Student: What surface does this minibinder cover, and how does it sit there? The target is a bacterial DUF3825 domain-containing protein.

Target sequence: MAMKEDWDYKKNPIGKNPILENYIRHTFVKVYEEGKVLEQHGYAIFNTGLVTDYQEEIYGLFQKNRRPGTIQWFFIGWRKASDRELMKFSCLPDNANYFENSSDLIYDTRLELRPNVNHIIDDNIARFPTALQTMDKYQLGILLEGTIKDAIRRIRRNYKTAVPQYYDGRLQLLLPLCLTSKASADLALVIEKEHGVYRASTCLTLDMAINNARLIAKPDDEWLKV

Starting binder, 86 residues: SRALLRRENIVRIYAFQFFFSLAKMNGDVADIRRALRGMVRFKKYLERQGFPDLADDMQNLIEFFLDEFSDVEFTEDDLNGLDDDN

A model of the two together, with the target as the first chain:
Amino acid sequence: MAMKEDWDYKKNPIGKNPILENYIRHTFVKVYEEGKVLEQHGYAIFNTGLVTDYQEEIYGLFQKNRRPGTIQWFFIGWRKASDRELMKFSCLPDNANYFENSSDLIYDTRLELRPNVNHIIDDNIARFPTALQTMDKYQLGILLEGTIKDAIRRIRRNYKTAVPQYYDGRLQLLLPLCLTSKASADLALVIEKEHGVYRASTCLTLDMAINNARLIAKPDDEWLKV
Amino acid sequence: SRALLRRENIVRIYAFQFFFSLAKMNGDVADIRRALRGMVRFKKYLERQGFPDLADDMQNLIEFFLDEFSDVEFTEDDLNGLDDDN
Repeated sequence: MAMKEDWDYKKNPIGKNPILENYIRHTFVKVYEEGKVLEQHGYAIFNTGLVTDYQEEIYGLFQKNRRPGTIQWFFIGWRKASDRELMKFSCLPDNANYFENSSDLIYDTRLELRPNVNHIIDDNIARFPTALQTMDKYQLGILLEGTIKDAIRRIRRNYKTAVPQYYDGRLQLLLPLCLTSKASADLALVIEKEHGVYRASTCLTLDMAINNARLIAKPDDEWLKV
Repeated sequence: SRALLRRENIVRIYAFQFFFSLAKMNGDVADIRRALRGMVRFKKYLERQGFPDLADDMQNLIEFFLDEFSDVEFTEDDLNGLDDDN
């Protein structure tokens, strides 16, 4: 199940939710670049790509800046699609488009995956299940390699197993790492396509992965759950 | 390029407005002080990088922020964009 997009504006202070802050900044850059900031009636609005518990889109709303200068708009807050203030707009803008080729959203089974197993372990050991953090590194590497092969087999059975995300200007796929049980993933392996090969050098906790995956599409909730 | 950097800096000014909105809703003094220090540091950065018009825009946002949080006791370090233990 995807994590809810119900951050409470009154309870989410600046600096205490760095993932949300980073997401909002990046998505605004993208909508700005794509010309998806709609200006109408002395107001401007953009689509955050976030939704409420009831799948209602959340928008950022600006009003005309009263002072002359380069910055023409003053931000006045977040709004739901149903909010009365938004009924003045003839249409509401689309969210950011984080992919240039729809085939990149799907794992290409013809390509080799080359994981940097030692690097993944060395950089991310604190994210691993506690019982595995003290495991011999050589043995953990063998387990991780086997788990990656299992993930690929799962993708061959159901292509939605590989979940697309957009991060730091790049399109990535998330693969389930079922390190402790075949029934559930413990981590998400991050892969990127480079020169006809998939590379993997990091992994995310499921909490981290769910937040990133919201940039492109709701994750398939078969394995990516909190 | 210089044009890309200018555009990125404009977006950054808008991003501070998002964080301003969140600070206003939260009311946590430590986060409000941190937000001010960040805005002042970014204004100084804009001046050093040769964007005086954007620095002026950032100063306007700082002034609006200070007015909105007039009940908060900001230190001289906060107003200069310096951490408390400098």

Tutor: It covers a patch of helices, strands and loops, rich in aromatic and aliphatic side chains with some charged ones among them. The binder's first helix makes most of the contacts, assisted by the second and third. Every structure and outcome we discuss is a computed view of that interface, not a laboratory measurement.

Student: With the start as our working design, what comes of changing the binder's valine 11 to tryptophan and glutamine 17 to tyrosine?

Tutor: Both sit in the first helix. Val11 rests against target Phe28, Val29 and Tyr32, while Gln17 hydrogen-bonds to the backbone of target Trp73 and Phe75. The predicted effect is negative, and the binder has no reliable placement. Crowding or lost hydrogen bonds could each be responsible.

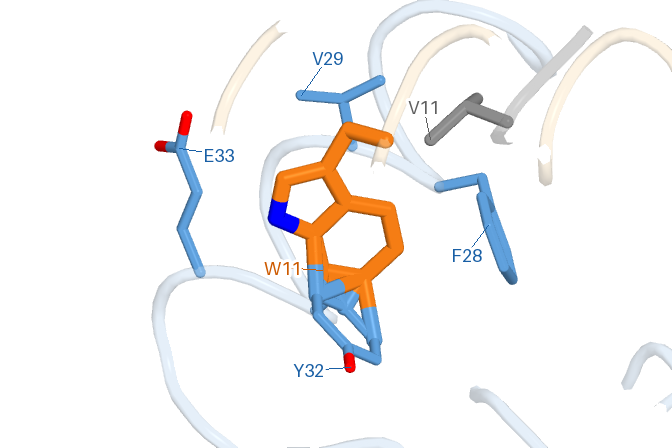
Valine 11 to tryptophan, with the old side chain gray, the new one orange, and target Phe28, Val29, Tyr32 and Glu33 blue. These views use one predicted model apiece and draw its polar contacts as dashes; a bond that most other predictions lack is treated as absent in the text.

Student: What about arginine 7 to phenylalanine with phenylalanine 19 to tyrosine?

Tutor: On that same helix, Arg7 touches target Tyr32, and Phe19 meets target Ile14 and Glu21. This pair has a negative predicted effect. No trustworthy pose emerges, so contacts cannot tell us which mutation matters.

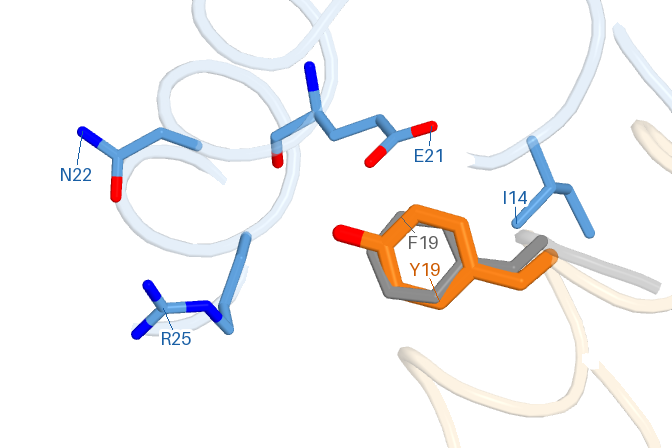
Phenylalanine 19 to tyrosine, overlaid on the earlier pose beside target Ile14, Glu21 and Arg25.

Student: And serine 21 to leucine?

Tutor: The binder's Ser21 lies against Phe75, on a target strand. Here the predicted effect is negative, leaving the binding position uncertain. Leucine can suit an aromatic neighbor, but this spot may only have room for something small.

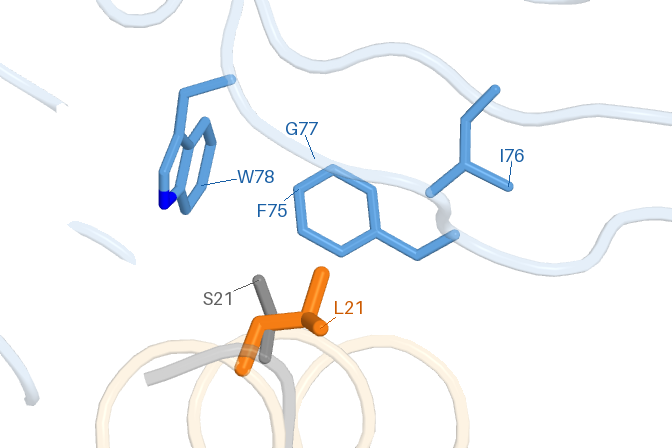
Serine 21 to leucine, near target Phe75 and Trp78.

Student: Suppose we change arginine 7 to glutamine and aspartate 28 to histidine.

Tutor: Arg7 leans on target Tyr32, and Asp28, in a binder loop, forms a salt bridge with target Lys16. The prediction is negative, with no convincing arrangement of the complex. Losing either arginine's long side chain or aspartate's charge might explain it.

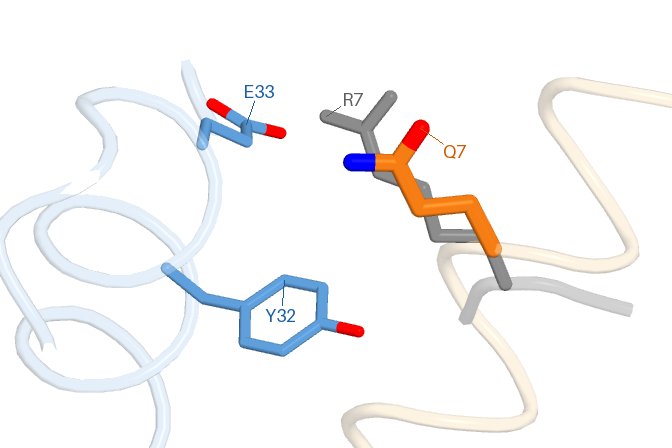
Arginine 7 to glutamine, near target Tyr32 and Glu33.

Student: How does alanine 15 to tryptophan fare alongside phenylalanine 18 to tyrosine?

Tutor: Midway along the first helix, Ala15 touches target Arg25, and Phe18 occupies a hydrophobic pocket of target Ile24, Phe28, Phe46, Phe62, Phe75 and Trp78. Together they have a negative predicted effect, and the pose is unresolved. Both add bulk, perhaps more than this face accommodates.

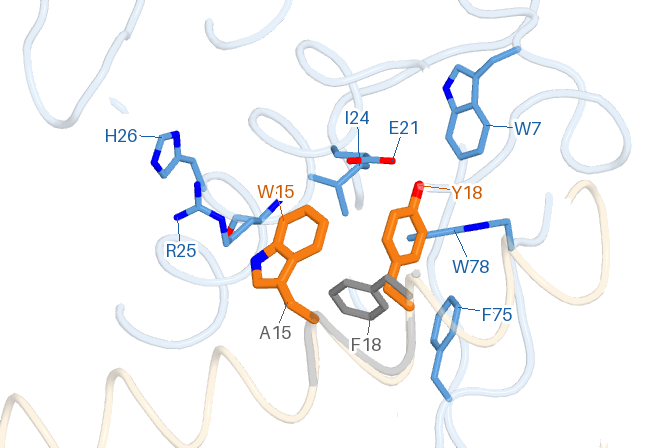
Alanine 15 to tryptophan and phenylalanine 18 to tyrosine, overlaid on the earlier pose near target Ile24, Arg25 and Trp78.

Student: What does phenylalanine 18 to tyrosine do alone?

Tutor: This isolates the ring in that pocket, and the predicted effect is again negative. The binder cannot be placed with confidence. Tyrosine adds only a hydroxyl, suggesting that the pocket resists extra length, buried polarity, or both.

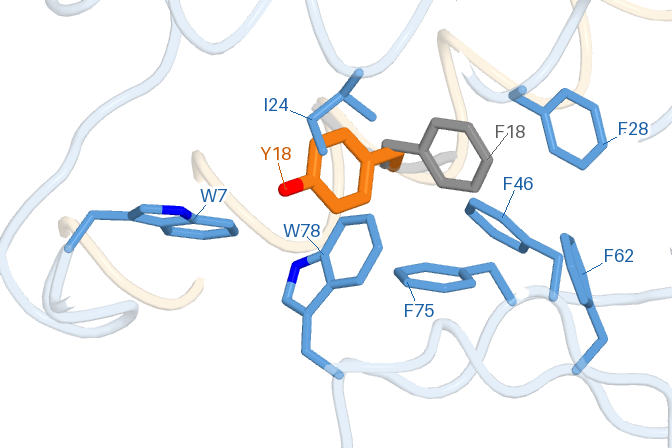
Phenylalanine 18 to tyrosine, overlaid on the earlier pose among target Phe28, Phe46, Phe62 and Trp78.

Student: And phenylalanine 19 to tyrosine alone?

Tutor: Phe19 contacts target Ile14 and Glu21, and the predicted effect of replacing it is neutral. Tyr19 keeps both neighbors, probably because its hydroxyl has room. The working design stays, and suspicion for the earlier pair shifts toward arginine 7 to phenylalanine, or the combination.

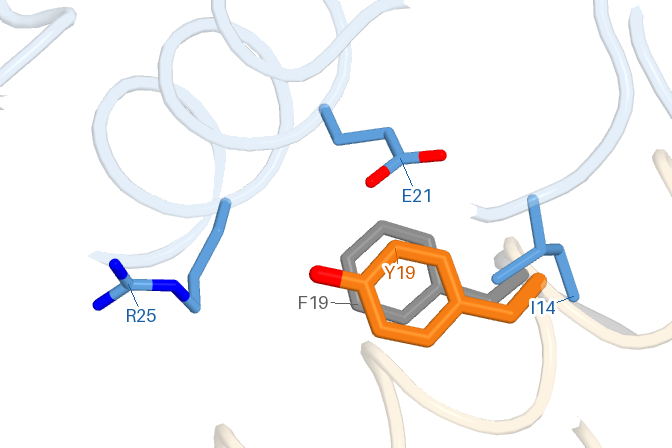
Phenylalanine 19 to tyrosine, beside target Ile14, Glu21 and Arg25.

Student: What happens with glutamine 17 to histidine?

Tutor: Besides bonding to the target backbone, Gln17 lies against target Phe74 and Phe75. The effect is predicted to be negative, with no dependable pose. Histidine can form hydrogen bonds, but its ring presumably cannot reproduce the reach and geometry of glutamine's amide.

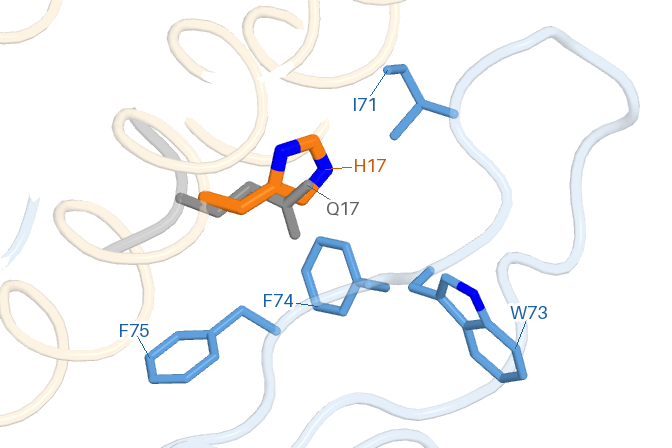
Glutamine 17 to histidine, overlaid on the earlier pose near target Trp73, Phe74 and Phe75.

Student: What if phenylalanine 18 to tyrosine comes with alanine 23 to valine?

Tutor: Phe18 fills the pocket, whereas Ala23, late in the first helix, only grazes target Ile14. This variant also comes out negative in the prediction, its placement unclear. The tyrosine is unfavorable alone, and the valine evidently does not rescue it.

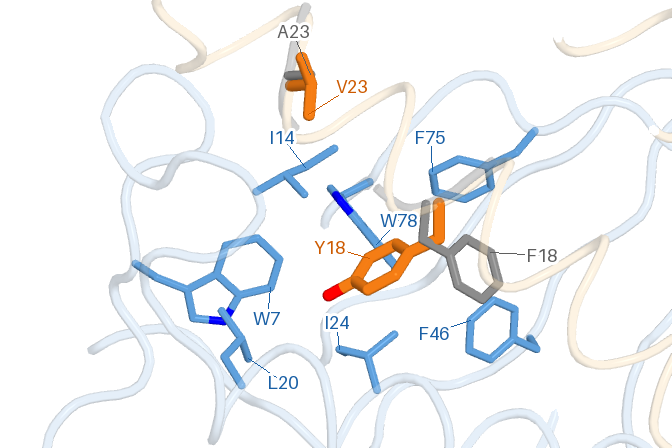
Phenylalanine 18 to tyrosine and alanine 23 to valine, overlaid on the earlier pose near target Ile14, Ile24 and Trp78.

Student: How about aspartate 31 to tryptophan?

Tutor: Asp31, in the binder's second helix, sits against target Lys16. The predicted effect is negative, and no clear docking position remains. A large ring may fit poorly where a small acidic group lies beside a positive charge.

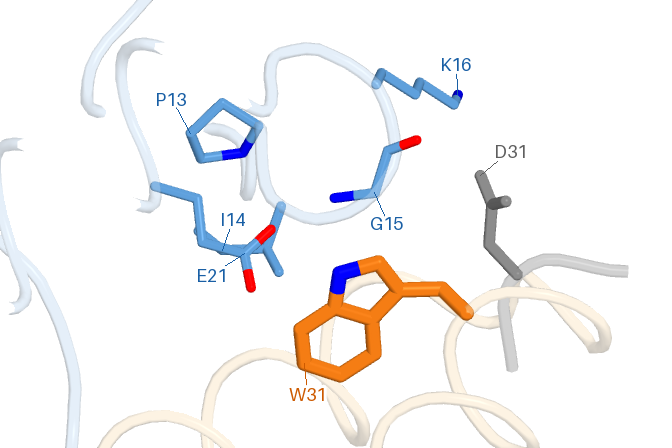
Aspartate 31 to tryptophan, near target Ile14, Lys16 and Glu21.

Student: And alanine 15 to valine?

Tutor: Ala15 offers just a methyl group to target Arg25. The predicted effect is positive, so this variant becomes the working design. Val15 touches the same arginine, and its modest extra bulk plausibly fits more snugly against that side chain's hydrocarbon stretch.

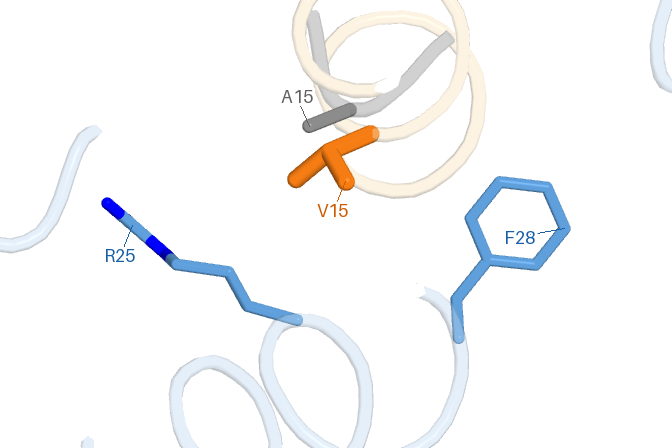
Alanine 15 to valine, beside target Arg25 and Phe28.

Student: From there, what about isoleucine 13 to arginine with leucine 22 to glutamate?

Tutor: In the first helix, Ile13 contacts target Ile71, and Leu22 now just brushes target Trp78. The predicted effect is strongly negative, without a credible pose. Putting charges beside hydrophobic surface is a likely cause, though neither mutation can be singled out.

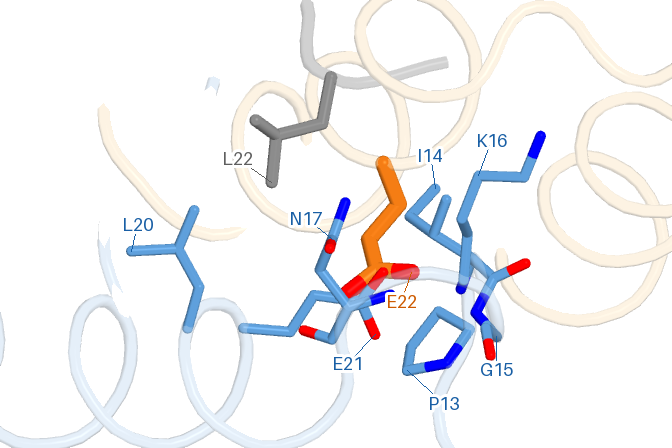
Leucine 22 to glutamate, overlaid on the earlier pose near target Ile14, Leu20 and Glu21.

Student: What does aspartate 31 to glutamine do?

Tutor: Asp31 still rests on target Lys16, and the prediction for changing it is neutral. Gln31 only skims target Glu21, the binder shifts, and its Phe19 loses touch with target Ile14. The acidic charge seems dispensable, but the mutation is not kept.

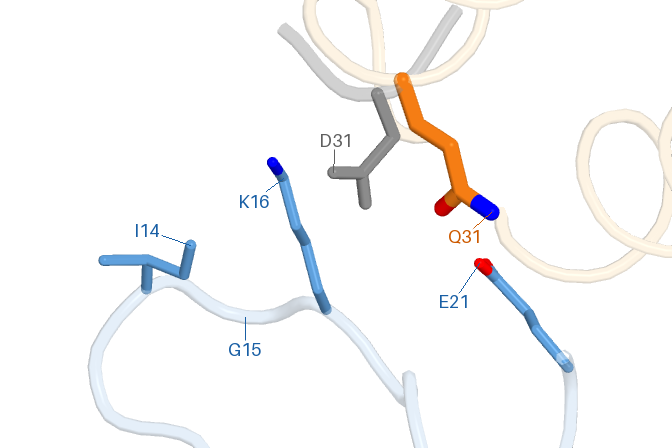
Aspartate 31 to glutamine, near target Ile14, Lys16 and Glu21.

Student: What about phenylalanine 18 to leucine?

Tutor: That removes the ring from the pocket formed by target Ile24 and its aromatic neighbors. The predicted effect is strongly positive, and Leu18 joins Val15 in the working design. Leucine retains the pocket contacts except target Phe62, and the binder repositions. Its Tyr14 gains a hydrogen bond to the backbone of target Trp73, its Ser21 gains one to target Trp78, and its Leu22 meets target Glu21.

Some contacts disappear: binder Gln17 leaves target Phe74, binder Phe19 leaves target Ile14, and binder Asn60 loses its hydrogen bond to target Arg67. A smaller, nonpolar side chain may let the helix settle better, which also fits the result for the larger, more polar tyrosine.

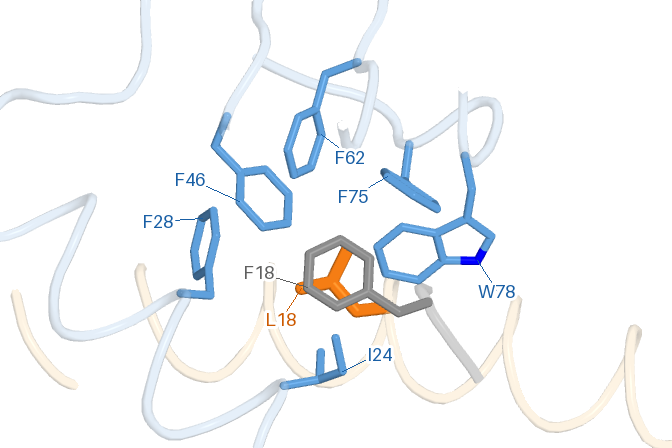
Phenylalanine 18 to leucine, among target Ile24, Phe28, Phe46, Phe62, Phe75 and Trp78.

Student: How do tyrosine 14 to leucine and phenylalanine 64 to tyrosine fare together?

Tutor: Tyr14 touches target Phe28, Tyr32, Phe62, Ile71 and Trp73, and bonds to the target backbone at Gln72 and Trp73. Phe64, in the third helix, meets target Phe74. Overall the predicted effect is neutral, so neither is carried forward.

Leu14 keeps that packing except with Tyr32 but lacks the hydrogen bonds, while Tyr64 still meets Phe74. Elsewhere, binder Gln17 and Leu18 regain target Phe74 and Phe62 respectively, and binder Arg6 and Ile10 lose target Thr70. Gains and losses may cancel.

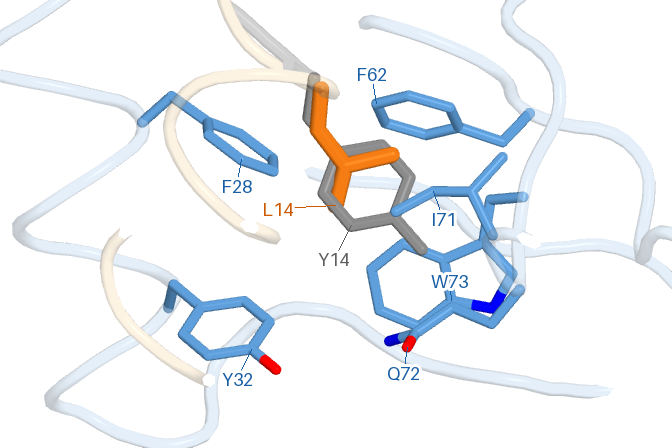
Tyrosine 14 to leucine, among target Phe28, Tyr32, Phe62 and Trp73.

Student: What does aspartate 31 to glutamine do in the present working design?

Tutor: Asp31 now makes only glancing contact with target Gly15, Lys16 and Asn17. Again the predicted effect is neutral, and aspartate stays. Gln31 lies against target Asn17 and hydrogen-bonds to target Glu21, but a peripheral bond may do little more than replace one with water.

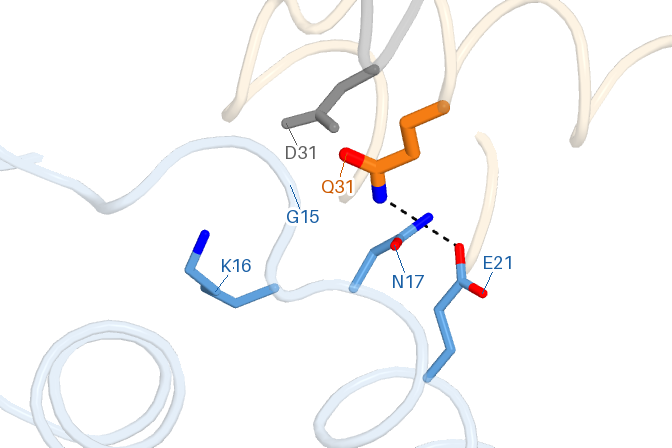
Aspartate 31 to glutamine, near target Lys16, Asn17 and Glu21.

Student: And arginine 12 to glutamine with asparagine 26 to serine?

Tutor: Both belong to the first helix, where Arg12 sits near the similarly charged target Arg25 and Asn26 scarcely reaches target Asn17. The pair has a positive predicted effect, and both enter the working design. Gln12 and Ser26 touch those respective neighbors only lightly, while binder Arg34 gains contact with target Pro18. Relief of charge repulsion is plausible, but no variant separates these mutations.

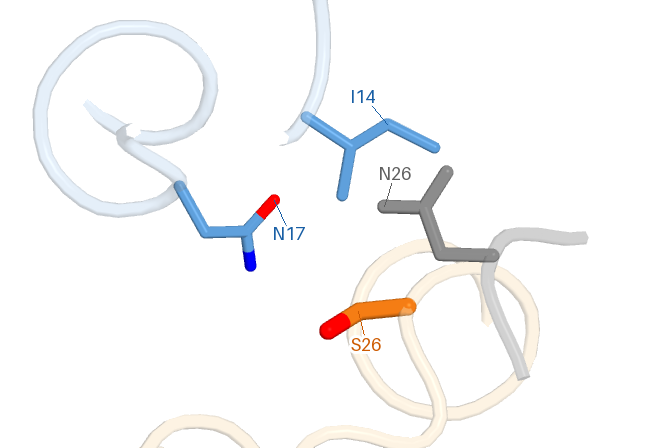
Asparagine 26 to serine, near target Ile14 and Asn17.

Student: What about valine 11 to leucine with glutamine 17 to isoleucine?

Tutor: Val11 still nestles against target Phe28, Val29 and Tyr32, and Gln17 still bonds to the backbone of target Trp73 and Phe75. A large negative effect is predicted, and the pose becomes unreliable. Isoleucine's side chain cannot make those bonds, and leucine may crowd its neighbors, but their shares are unknown.

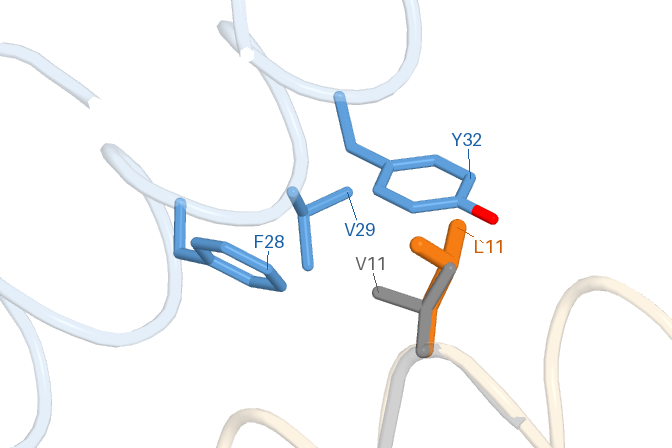
Valine 11 to leucine, overlaid on the earlier pose beside target Phe28, Val29 and Tyr32.

Student: Which design ranks best overall?

Tutor: The one combining arginine 12 to glutamine, alanine 15 to valine, phenylalanine 18 to leucine and asparagine 26 to serine. It ranks far above the start, with a confidently predicted interface.

Final sequence: SRALLRRENIVQIYVFQLFFSLAKMSGDVADIRRALRGMVRFKKYLERQGFPDLADDMQNLIEFFLDEFSDVEFTEDDLNGLDDDN

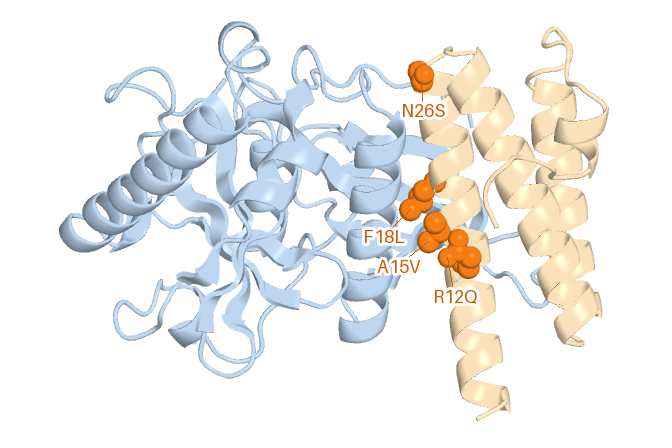
The whole final complex, with the target pale blue, the binder pale orange, and side chains that differ from the start as orange spheres.

Student: So what does this target want from a binder?

Tutor: The predictions favor a largely hydrophobic first helix with carefully sized side chains: leucine at 18 in the aromatic pocket, valine at 15 against target Arg25, and Val11 and Ile13 retained against target Phe28 and Ile71 respectively. They also favor glutamine at 17, bonding to the target backbone, and a small serine at 21 beside target Trp78. Binder Tyr14 packs broadly, although leucine is tolerated there alongside Tyr64. The third helix adds contacts with target Thr70, Ile71 and Phe74, and binder Gln12 and Ser26 are favored as a pair.

On the binder, the predictions argue against tyrosine at 18, histidine at 17, leucine at 21 and tryptophan at 31. With less certainty, because those mutations come in pairs, they also discourage enlarging Val11, replacing Arg7 and putting charges at 13 and 22.